# Side-chain substitutions in a nanobody directed at pantothenate kinase

A surface that mixes nonpolar and charged groups poses a double problem: a binder must cover the former while compensating the latter for any water they lose. The site examined on pantothenate kinase from *Donghicola mangrovi* was such a surface, built largely from loops. None of the nanobodies described here was made or assayed, and all structures and effects on binding were computed.

Target sequence: MSQVASSIGGLYAFDLGNSRFAFGLCTHEDLSGGPNAIRQFVRLFDKITPKPLATIDSILALPVLNSVLMPLDDMPEARLIARVPVPAHFAAAPRFRMGGGGLGPYWLVEGIGIEAEFVEGPVTEAEVAATPDIVDYGIAEIRQLYEFRLTPQRLFELNARLDALDQMMDAL

Starting nanobody: QVQLVETGGGLVQPGGSLRLSCTASGFYYRITHETWYRQAPGKQRELVAVILAGKSRTNYTDSVRGRFTISRDNTKNMVYLQMNSLKPEDTAVYYCNVNSSDSWGQGTQVTVSS

A model of the two together, with the target as the first chain:
Amino acid sequence: MSQVASSIGGLYAFDLGNSRFAFGLCTHEDLSGGPNAIRQFVRLFDKITPKPLATIDSILALPVLNSVLMPLDDMPEARLIARVPVPAHFAAAPRFRMGGGGLGPYWLVEGIGIEAEFVEGPVTEAEVAATPDIVDYGIAEIRQLYEFRLTPQRLFELNARLDALDQMMDAL
Amino acid sequence: QVQLVETGGGLVQPGGSLRLSCTASGFYYRITHETWYRQAPGKQRELVAVILAGKSRTNYTDSVRGRFTISRDNTKNMVYLQMNSLKPEDTAVYYCNVNSSDSWGQGTQVTVSS
Repeated sequence: MSQVASSIGGLYAFDLGNSRFAFGLCTHEDLSGGPNAIRQFVRLFDKITPKPLATIDSILALPVLNSVLMPLDDMPEARLIARVPVPAHFAAAPRFRMGGGGLGPYWLVEGIGIEAEFVEGPVTEAEVAATPDIVDYGIAEIRQLYEFRLTPQRLFELNARLDALDQMMDAL
Repeated sequence: QVQLVETGGGLVQPGGSLRLSCTASGFYYRITHETWYRQAPGKQRELVAVILAGKSRTNYTDSVRGRFTISRDNTKNMVYLQMNSLKPEDTAVYYCNVNSSDSWGQGTQVTVSS
């Protein structure tokens, strides 16, 4: 059985369908679950292109649309196109939100996998909304991120509206 | 198919205890965290307790801290909510959730009344 090299520093093209492609950089991995439970934290850049090709420098200069956990090893739509040193501004332990979207209390978690810890002290709703959620994304969810340009803030607000609607339906 | 089944609810007097259980199945990938939510009549569903994978770190909403304990048995793939010193305001339907998914079970009713 061959050992797969770390995905950290991997720059990926994502096939969104209909000749649309996006790019993401894997900056962190959670290896605690073994080979069948690897999760990658990927910075998804805010651009769609008609081809799965672009210069590395042009991709890395783009703003980030969102950053999400995903099972890259289980995603045939993701293709490794380059390996780069992780830029310093992405190297810090990531943060994730829990709760939110109308479901208080709000908590932040810092770190990935077995190193994850709750952030101590008070958090604001604005801070929570600006933080990526602690949810695994497949290709369908990634397509939705790009279709509706869902930043962490926009996704937080969308989820709050959906949760409120869902609770109204349960009350009927 | 992801399936969540909550059990262990019931009617209990104030000051009493209950232990809720959650069985989760149908997942293709590792569980990163599990949560308990509750929804009282006429209120929004609220997050009650969370347990992270790995070091089993936990957190609680303030109203239950010190009274409720979330725990996980990895060998049985079960999550528990031990509820002590129950109060009438704990009356709700309790739901478990895995990985903050949008999959929900039927929940289990907890009623605390004298």

Residues were numbered sequentially along each chain, not by an antibody scheme. Each trial modified the best design so far, called the reference, and was compared with it.

## Trial 1: H33V and N59W

H33V in CDR1 with N59W in CDR2 gave a far poorer predicted binder. In the reference, H33 lay against target M98 and I134, and N59 against target W107 and F118. Valine may have been too short or tryptophan too bulky, but the variant could not be placed reliably on the target.

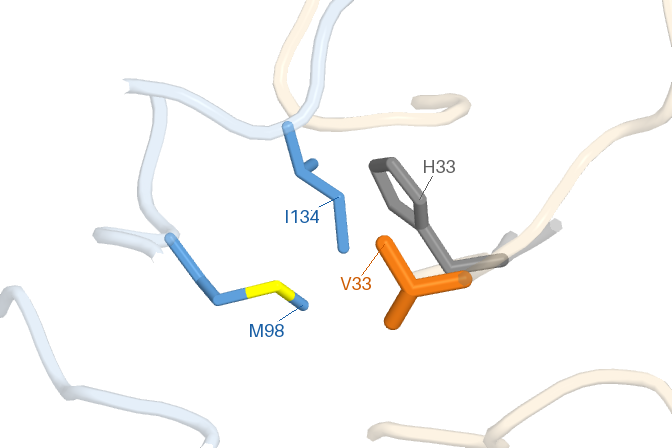
H33V beside target M98 and I134, with the old side chain in gray, the new one in orange and target residues in blue. Throughout, dashed lines are the polar contacts of just the one model drawn; some don't hold up in repeat predictions, and the text doesn't count them.

## Trial 2: H33Y and N59I

Predicted affinity fell with H33Y and N59I. The pair enlarged the ring facing target M98 and I134 and replaced the amide beside target W107 and F118 with a branched hydrocarbon. The modelled complex was too uncertain to show which substitution was responsible.

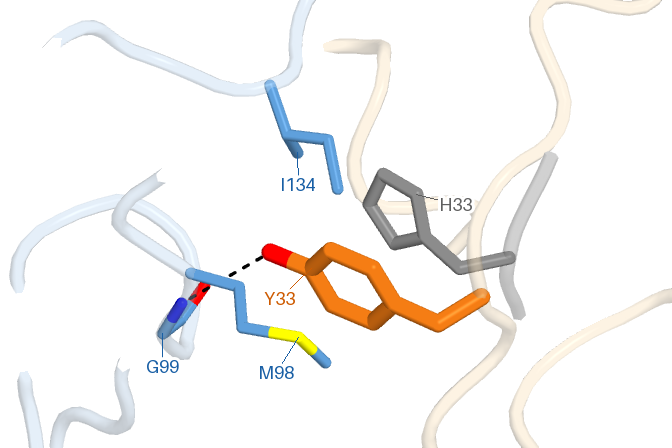
H33Y with target M98, G99 and I134.

## Trial 3: V50L and N59P

The CDR2 substitutions V50L and N59P were predicted to impair binding severely. V50 had nestled among target M98, W107 and F118, where leucine might have been crowded, and proline might have distorted the backbone at position 59. No dependable binding geometry emerged to test either idea.

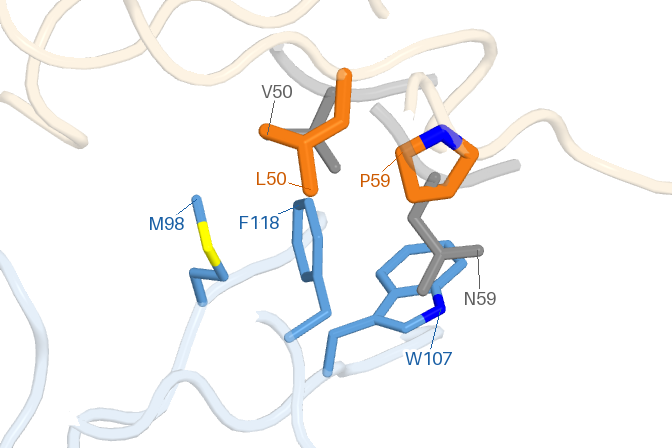
V50L and N59P with target M98, W107 and F118.

## Trial 4: Y29H and N59D

The variant with Y29H and N59D ranked lower. It shrank the CDR1 ring that had rested on target R39 and put a negative charge at the position facing target W107 and F118. Burying a carboxylate is generally costly, although the variant's placement was too uncertain to confirm that cause.

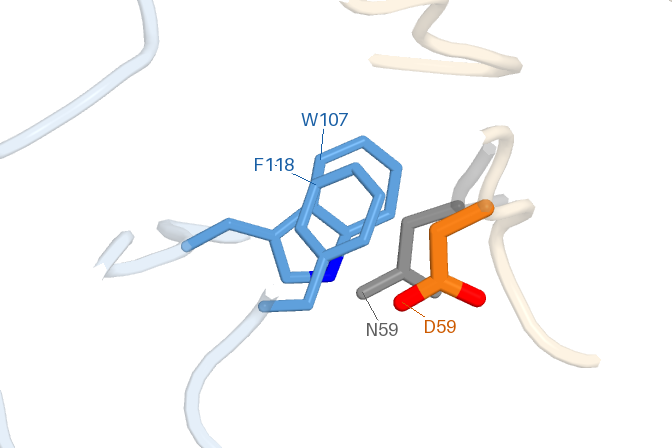
N59D with target W107 and F118.

## Trial 5: T32R and D102K

Predicted affinity rose sharply with T32R in CDR1 and D102K in CDR3, and both were carried forward. Neither original residue had engaged the target consistently. R32 formed salt bridges with target D30 and D136 and lay along I134, despite the positive charge of target R39 nearby, whereas K102 only grazed target N159.

Binder R30 exchanged its contact with target G33 for a hydrogen bond to the A37 backbone, also near R39. Framework R45 gained a salt bridge with target D166, while binder K55 lost its bridge to target E117. The contacts suggested R32 as the main contributor, but its effect was not isolated.

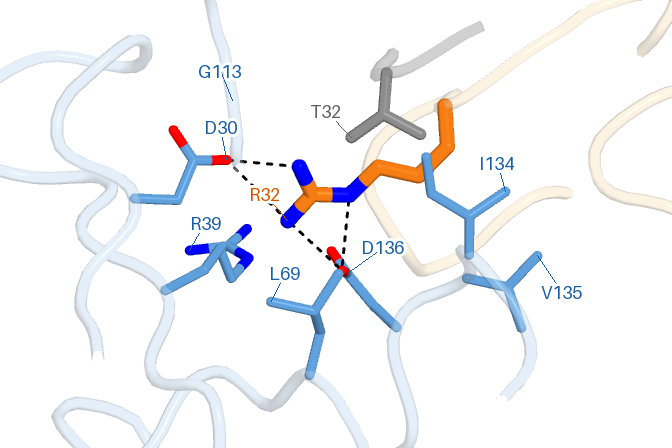
T32R among target residues including D30, R39, I134 and D136.

## Trial 6: R32Q and N59I

With R32Q and N59I, the nanobody was much less likely to bind, by the model, and had no well-defined position on the target. Neutral glutamine could not have kept the salt bridges to target D30 and D136. Isoleucine may also have fitted poorly against target W107 and F118, since every variant altering N59 had ranked lower.

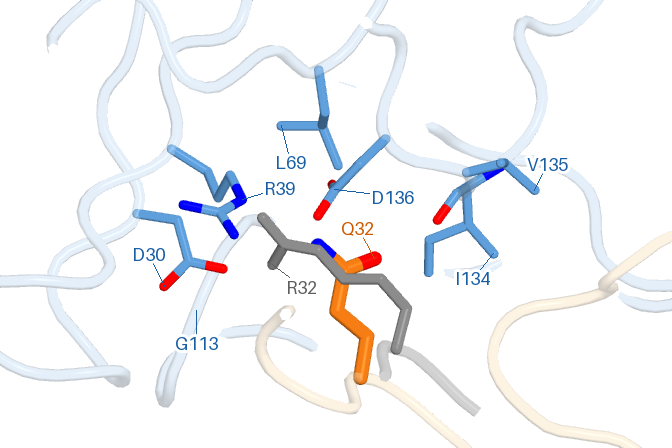
R32Q near target D30, R39, I134 and D136.

## Trial 7: Y29F and H33N

Y29F and H33N caused a steep fall in predicted affinity. In the reference, Y29 contacted target D136 and G138 and hydrogen-bonded to E141 and the G138 backbone. Phenylalanine, lacking only the hydroxyl, kept no stable contact. N33 still touched target M98, while binder R45 lost its bonds to target D166 and Q167. The missing hydroxyl was a plausible cause, though H33N could have contributed.

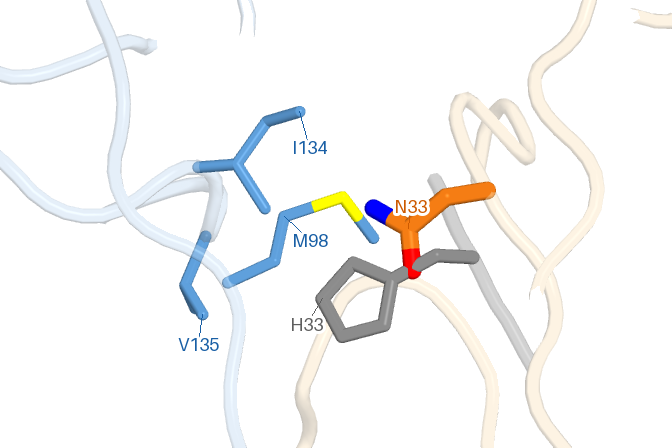
H33N with target M98, I134 and V135.

## Trial 8: R30W and K55L

R30W and K55L were predicted to impair binding. R30 had formed a salt bridge with target D30 and hydrogen bonds to target S32 and the A37 backbone, whereas tryptophan merely leaned on target G33. In CDR2, leucine preserved lysine's contact with target I114, so the loss of polar bonds at position 30 seemed the likelier explanation.

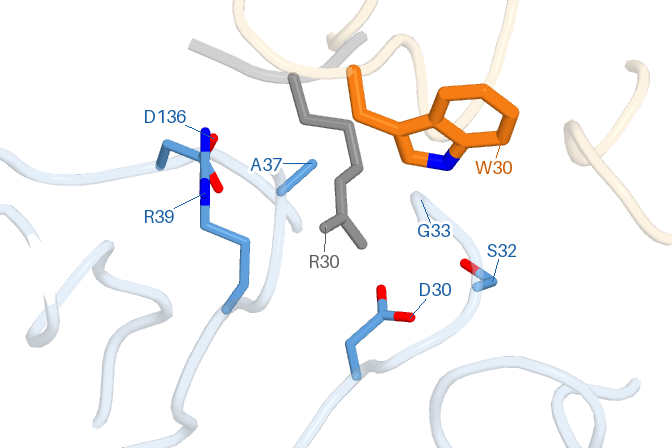
R30W near target D30, S32, G33 and A37.

## Trial 9: R30N and N99Q

Combining R30N with N99Q produced a poorer predicted binder. The short N30 lost the salt bridge to target D30 and only brushed S32, G33, A37 and R39. In CDR3, N99 had sat against target V135, which glutamine scarcely contacted. Binder R45 also lost its bonds to target D166, Q167 and D170, so the cost may have been spread across the interface.

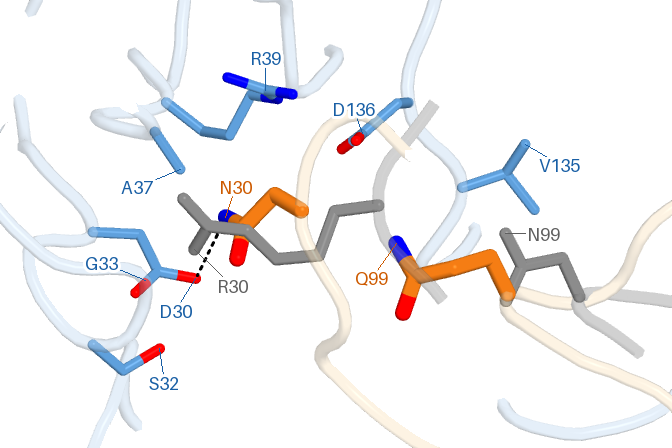
R30N and N99Q with target residues including D30, S32, A37 and V135.

## Trial 10: A53V and K102D

The design carrying A53V and K102D ranked far lower, and its complex could not be modelled with confidence. A53 in CDR2 had made no persistent contact, and K102 had only skimmed target N159, so the contacts did not explain the result. Crowding by valine and the restored negative charge against an acidic target both remained possible causes.

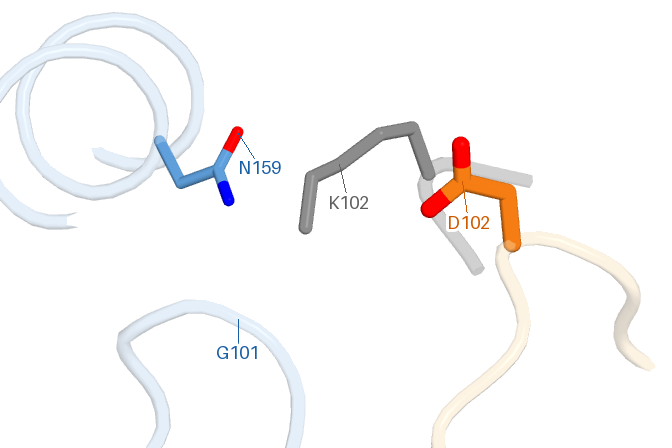
K102D with target G101 and N159.

## Trial 11: H33Y and K55N

H33Y and K55N were predicted to improve binding greatly, and the variant became the reference. Tyrosine kept histidine's contact with target M98, reached I134 and hydrogen-bonded to the G99 backbone. N55 stayed against target I114, as lysine had, and added hydrogen bonds to the backbone of I114 and A116.

These gains apparently outweighed the lost contacts of binder R45 with target D166 and binder L52 with target M98, though neither substitution could be credited alone. H33Y had ranked lower in trial 2, with N59I and an earlier reference, showing how a paired result can mislead about one member.

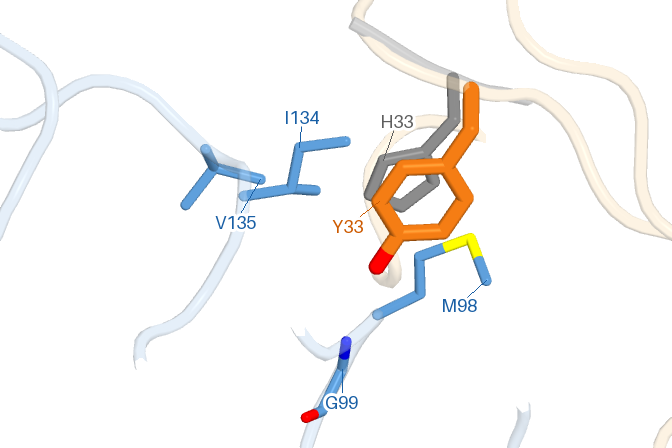
H33Y with target M98, G99, I134 and V135.

## Trial 12: R30H and R57Y

After R30H and R57Y, predicted affinity fell. H30 lay against target R39 and D136 but lacked arginine's bonds to target D30 and A37. Y57 in CDR2 remained against target E117 and F118 without the salt bridge to E117, and framework W104 lost a hydrogen bond to target D166. Ring contacts appeared to be an inadequate replacement for charge pairing.

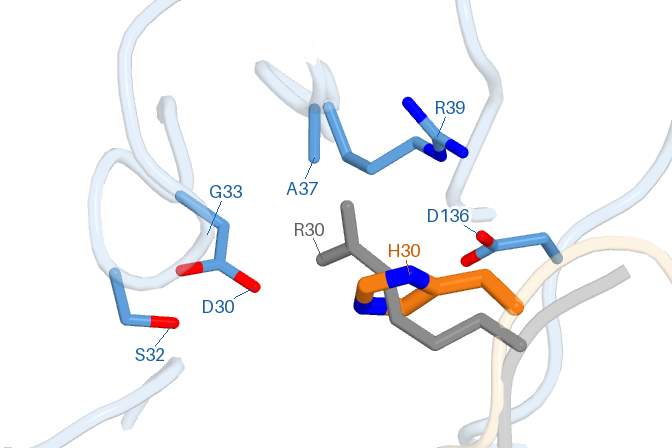
R30H near target D30, A37, R39 and D136.

## Trial 13: R32Y and N55G

R32Y with N55G made a much poorer predicted binder. Tyrosine spread over target L69, I134 and V135 and hydrogen-bonded to D136, but gave up the salt bridges to target D30 and D136. Glycine lost the bonds that N55 had made to the target backbone at I114 and A116. Broader nonpolar contact seemingly could not offset these polar losses.

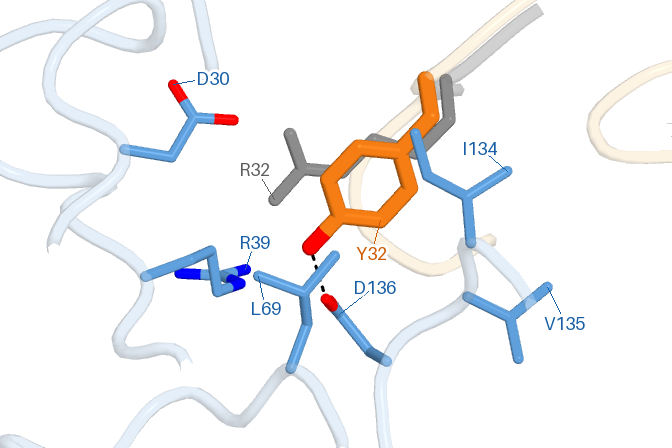
R32Y with target D30, R39, L69, I134, V135 and D136.

## Trial 14: G54A and T58G

The CDR2 pair G54A and T58G ranked higher and was retained. G54 had made only glancing contact with target I114, whereas alanine settled against target G113. Position 58 remained marginal to target F118. Binder L52 gained contact with target A116, and binder R57 lost contact with target F118. The added methyl may have improved the fit, or G58 may have let the loop adjust.

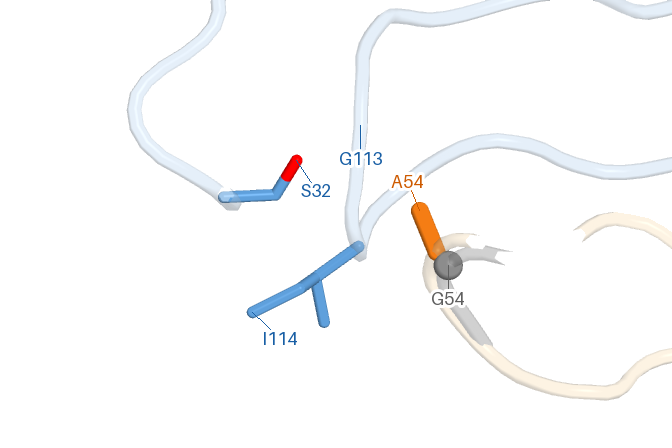
G54A with target S32, G113 and I114.

## Trial 15: R32L and R57K

By the model, R32L and R57K left the nanobody far less likely to bind. K57 preserved the salt bridge to target E117. L32 contacted target I134, V135 and D136 but could not pair with the charges of D30 and D136, and binder Y33 lost its hydrogen bond to target G99. Because lysine kept the contacts of position 57, the loss of R32 was the more probable cause.

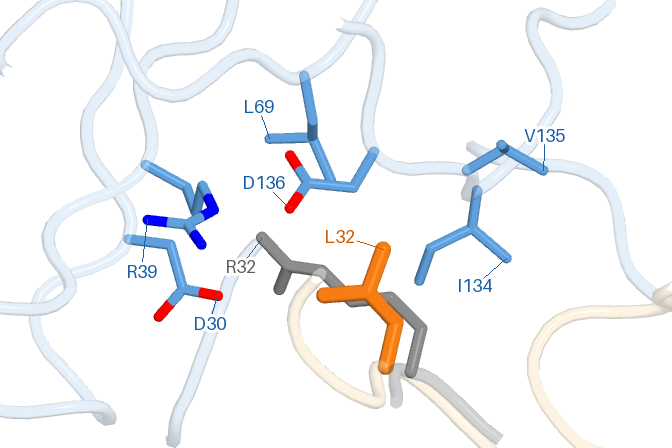
R32L near target D30, I134, V135 and D136.

## Trial 16: R32G and G58K

Predicted affinity fell sharply with R32G and G58K. Glycine abolished the salt bridges to target D30 and D136 and hardly reached I134, while K58, like G58, only grazed target F118. Binder Y29 and R30 also lost their hydrogen bonds to target E141 and A37, respectively, suggesting that R32 had helped to position CDR1.

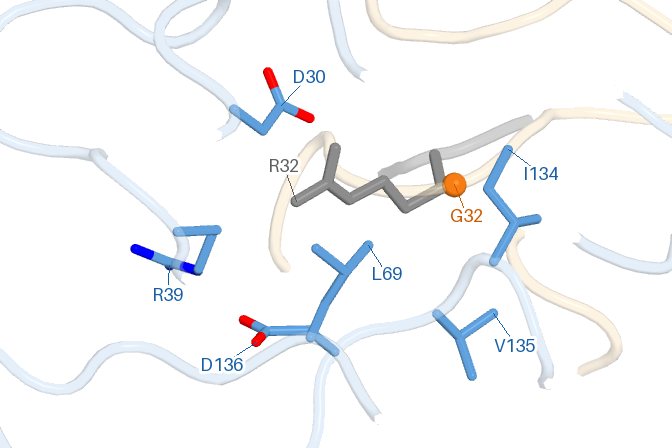
R32G near target D30, R39, I134 and D136.

## The design with T32R, H33Y, G54A, K55N, T58G and D102K

The best design was that of trial 14. It ranked far above the starting nanobody, and its interface was predicted with confidence.

Final sequence: QVQLVETGGGLVQPGGSLRLSCTASGFYYRIRYETWYRQAPGKQRELVAVILAANSRGNYTDSVRGRFTISRDNTKNMVYLQMNSLKPEDTAVYYCNVNSSKSWGQGTQVTVSS

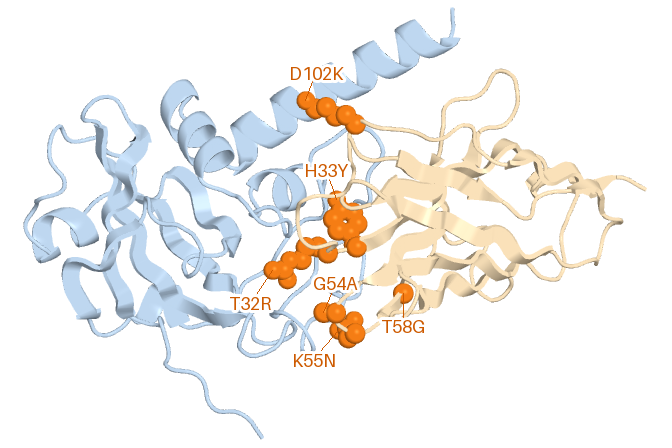
The final complex, with the target in pale blue, the binder in pale orange and side chains that differ from the start as orange spheres.

## What the predictions favored

The predictions favored long, positive side chains facing the target's carboxylates. The strongest case was binder R32, which bridged target D30 and D136: every variant replacing it, with glutamine, tyrosine, leucine or glycine, ranked far lower. Binder R30, R45 and R57 paired with target D30, D170 and E117, respectively.

Side chains that combined close fit with hydrogen bonding were also favored: tyrosine at binder position 29 for target E141, tyrosine at 33 for target M98, G99 and I134, and asparagine at 55 for the target backbone at I114 and A116. A small alanine at 54 suited target G113. Binder Y37, L47, V50, L52 and N59, all unchanged from the start, covered the nonpolar patch formed by target L103, P105, W107, V109 and F118.

The predictions argued against exchanging the salt-bridging arginines for neutral residues, even large aromatic ones, and against removing the Y29 hydroxyl or replacing N59. Variants containing V50L, or A53V with K102D, also fared poorly. Because all substitutions were made in pairs, these preferences remained inferences, firmest where several trials agreed.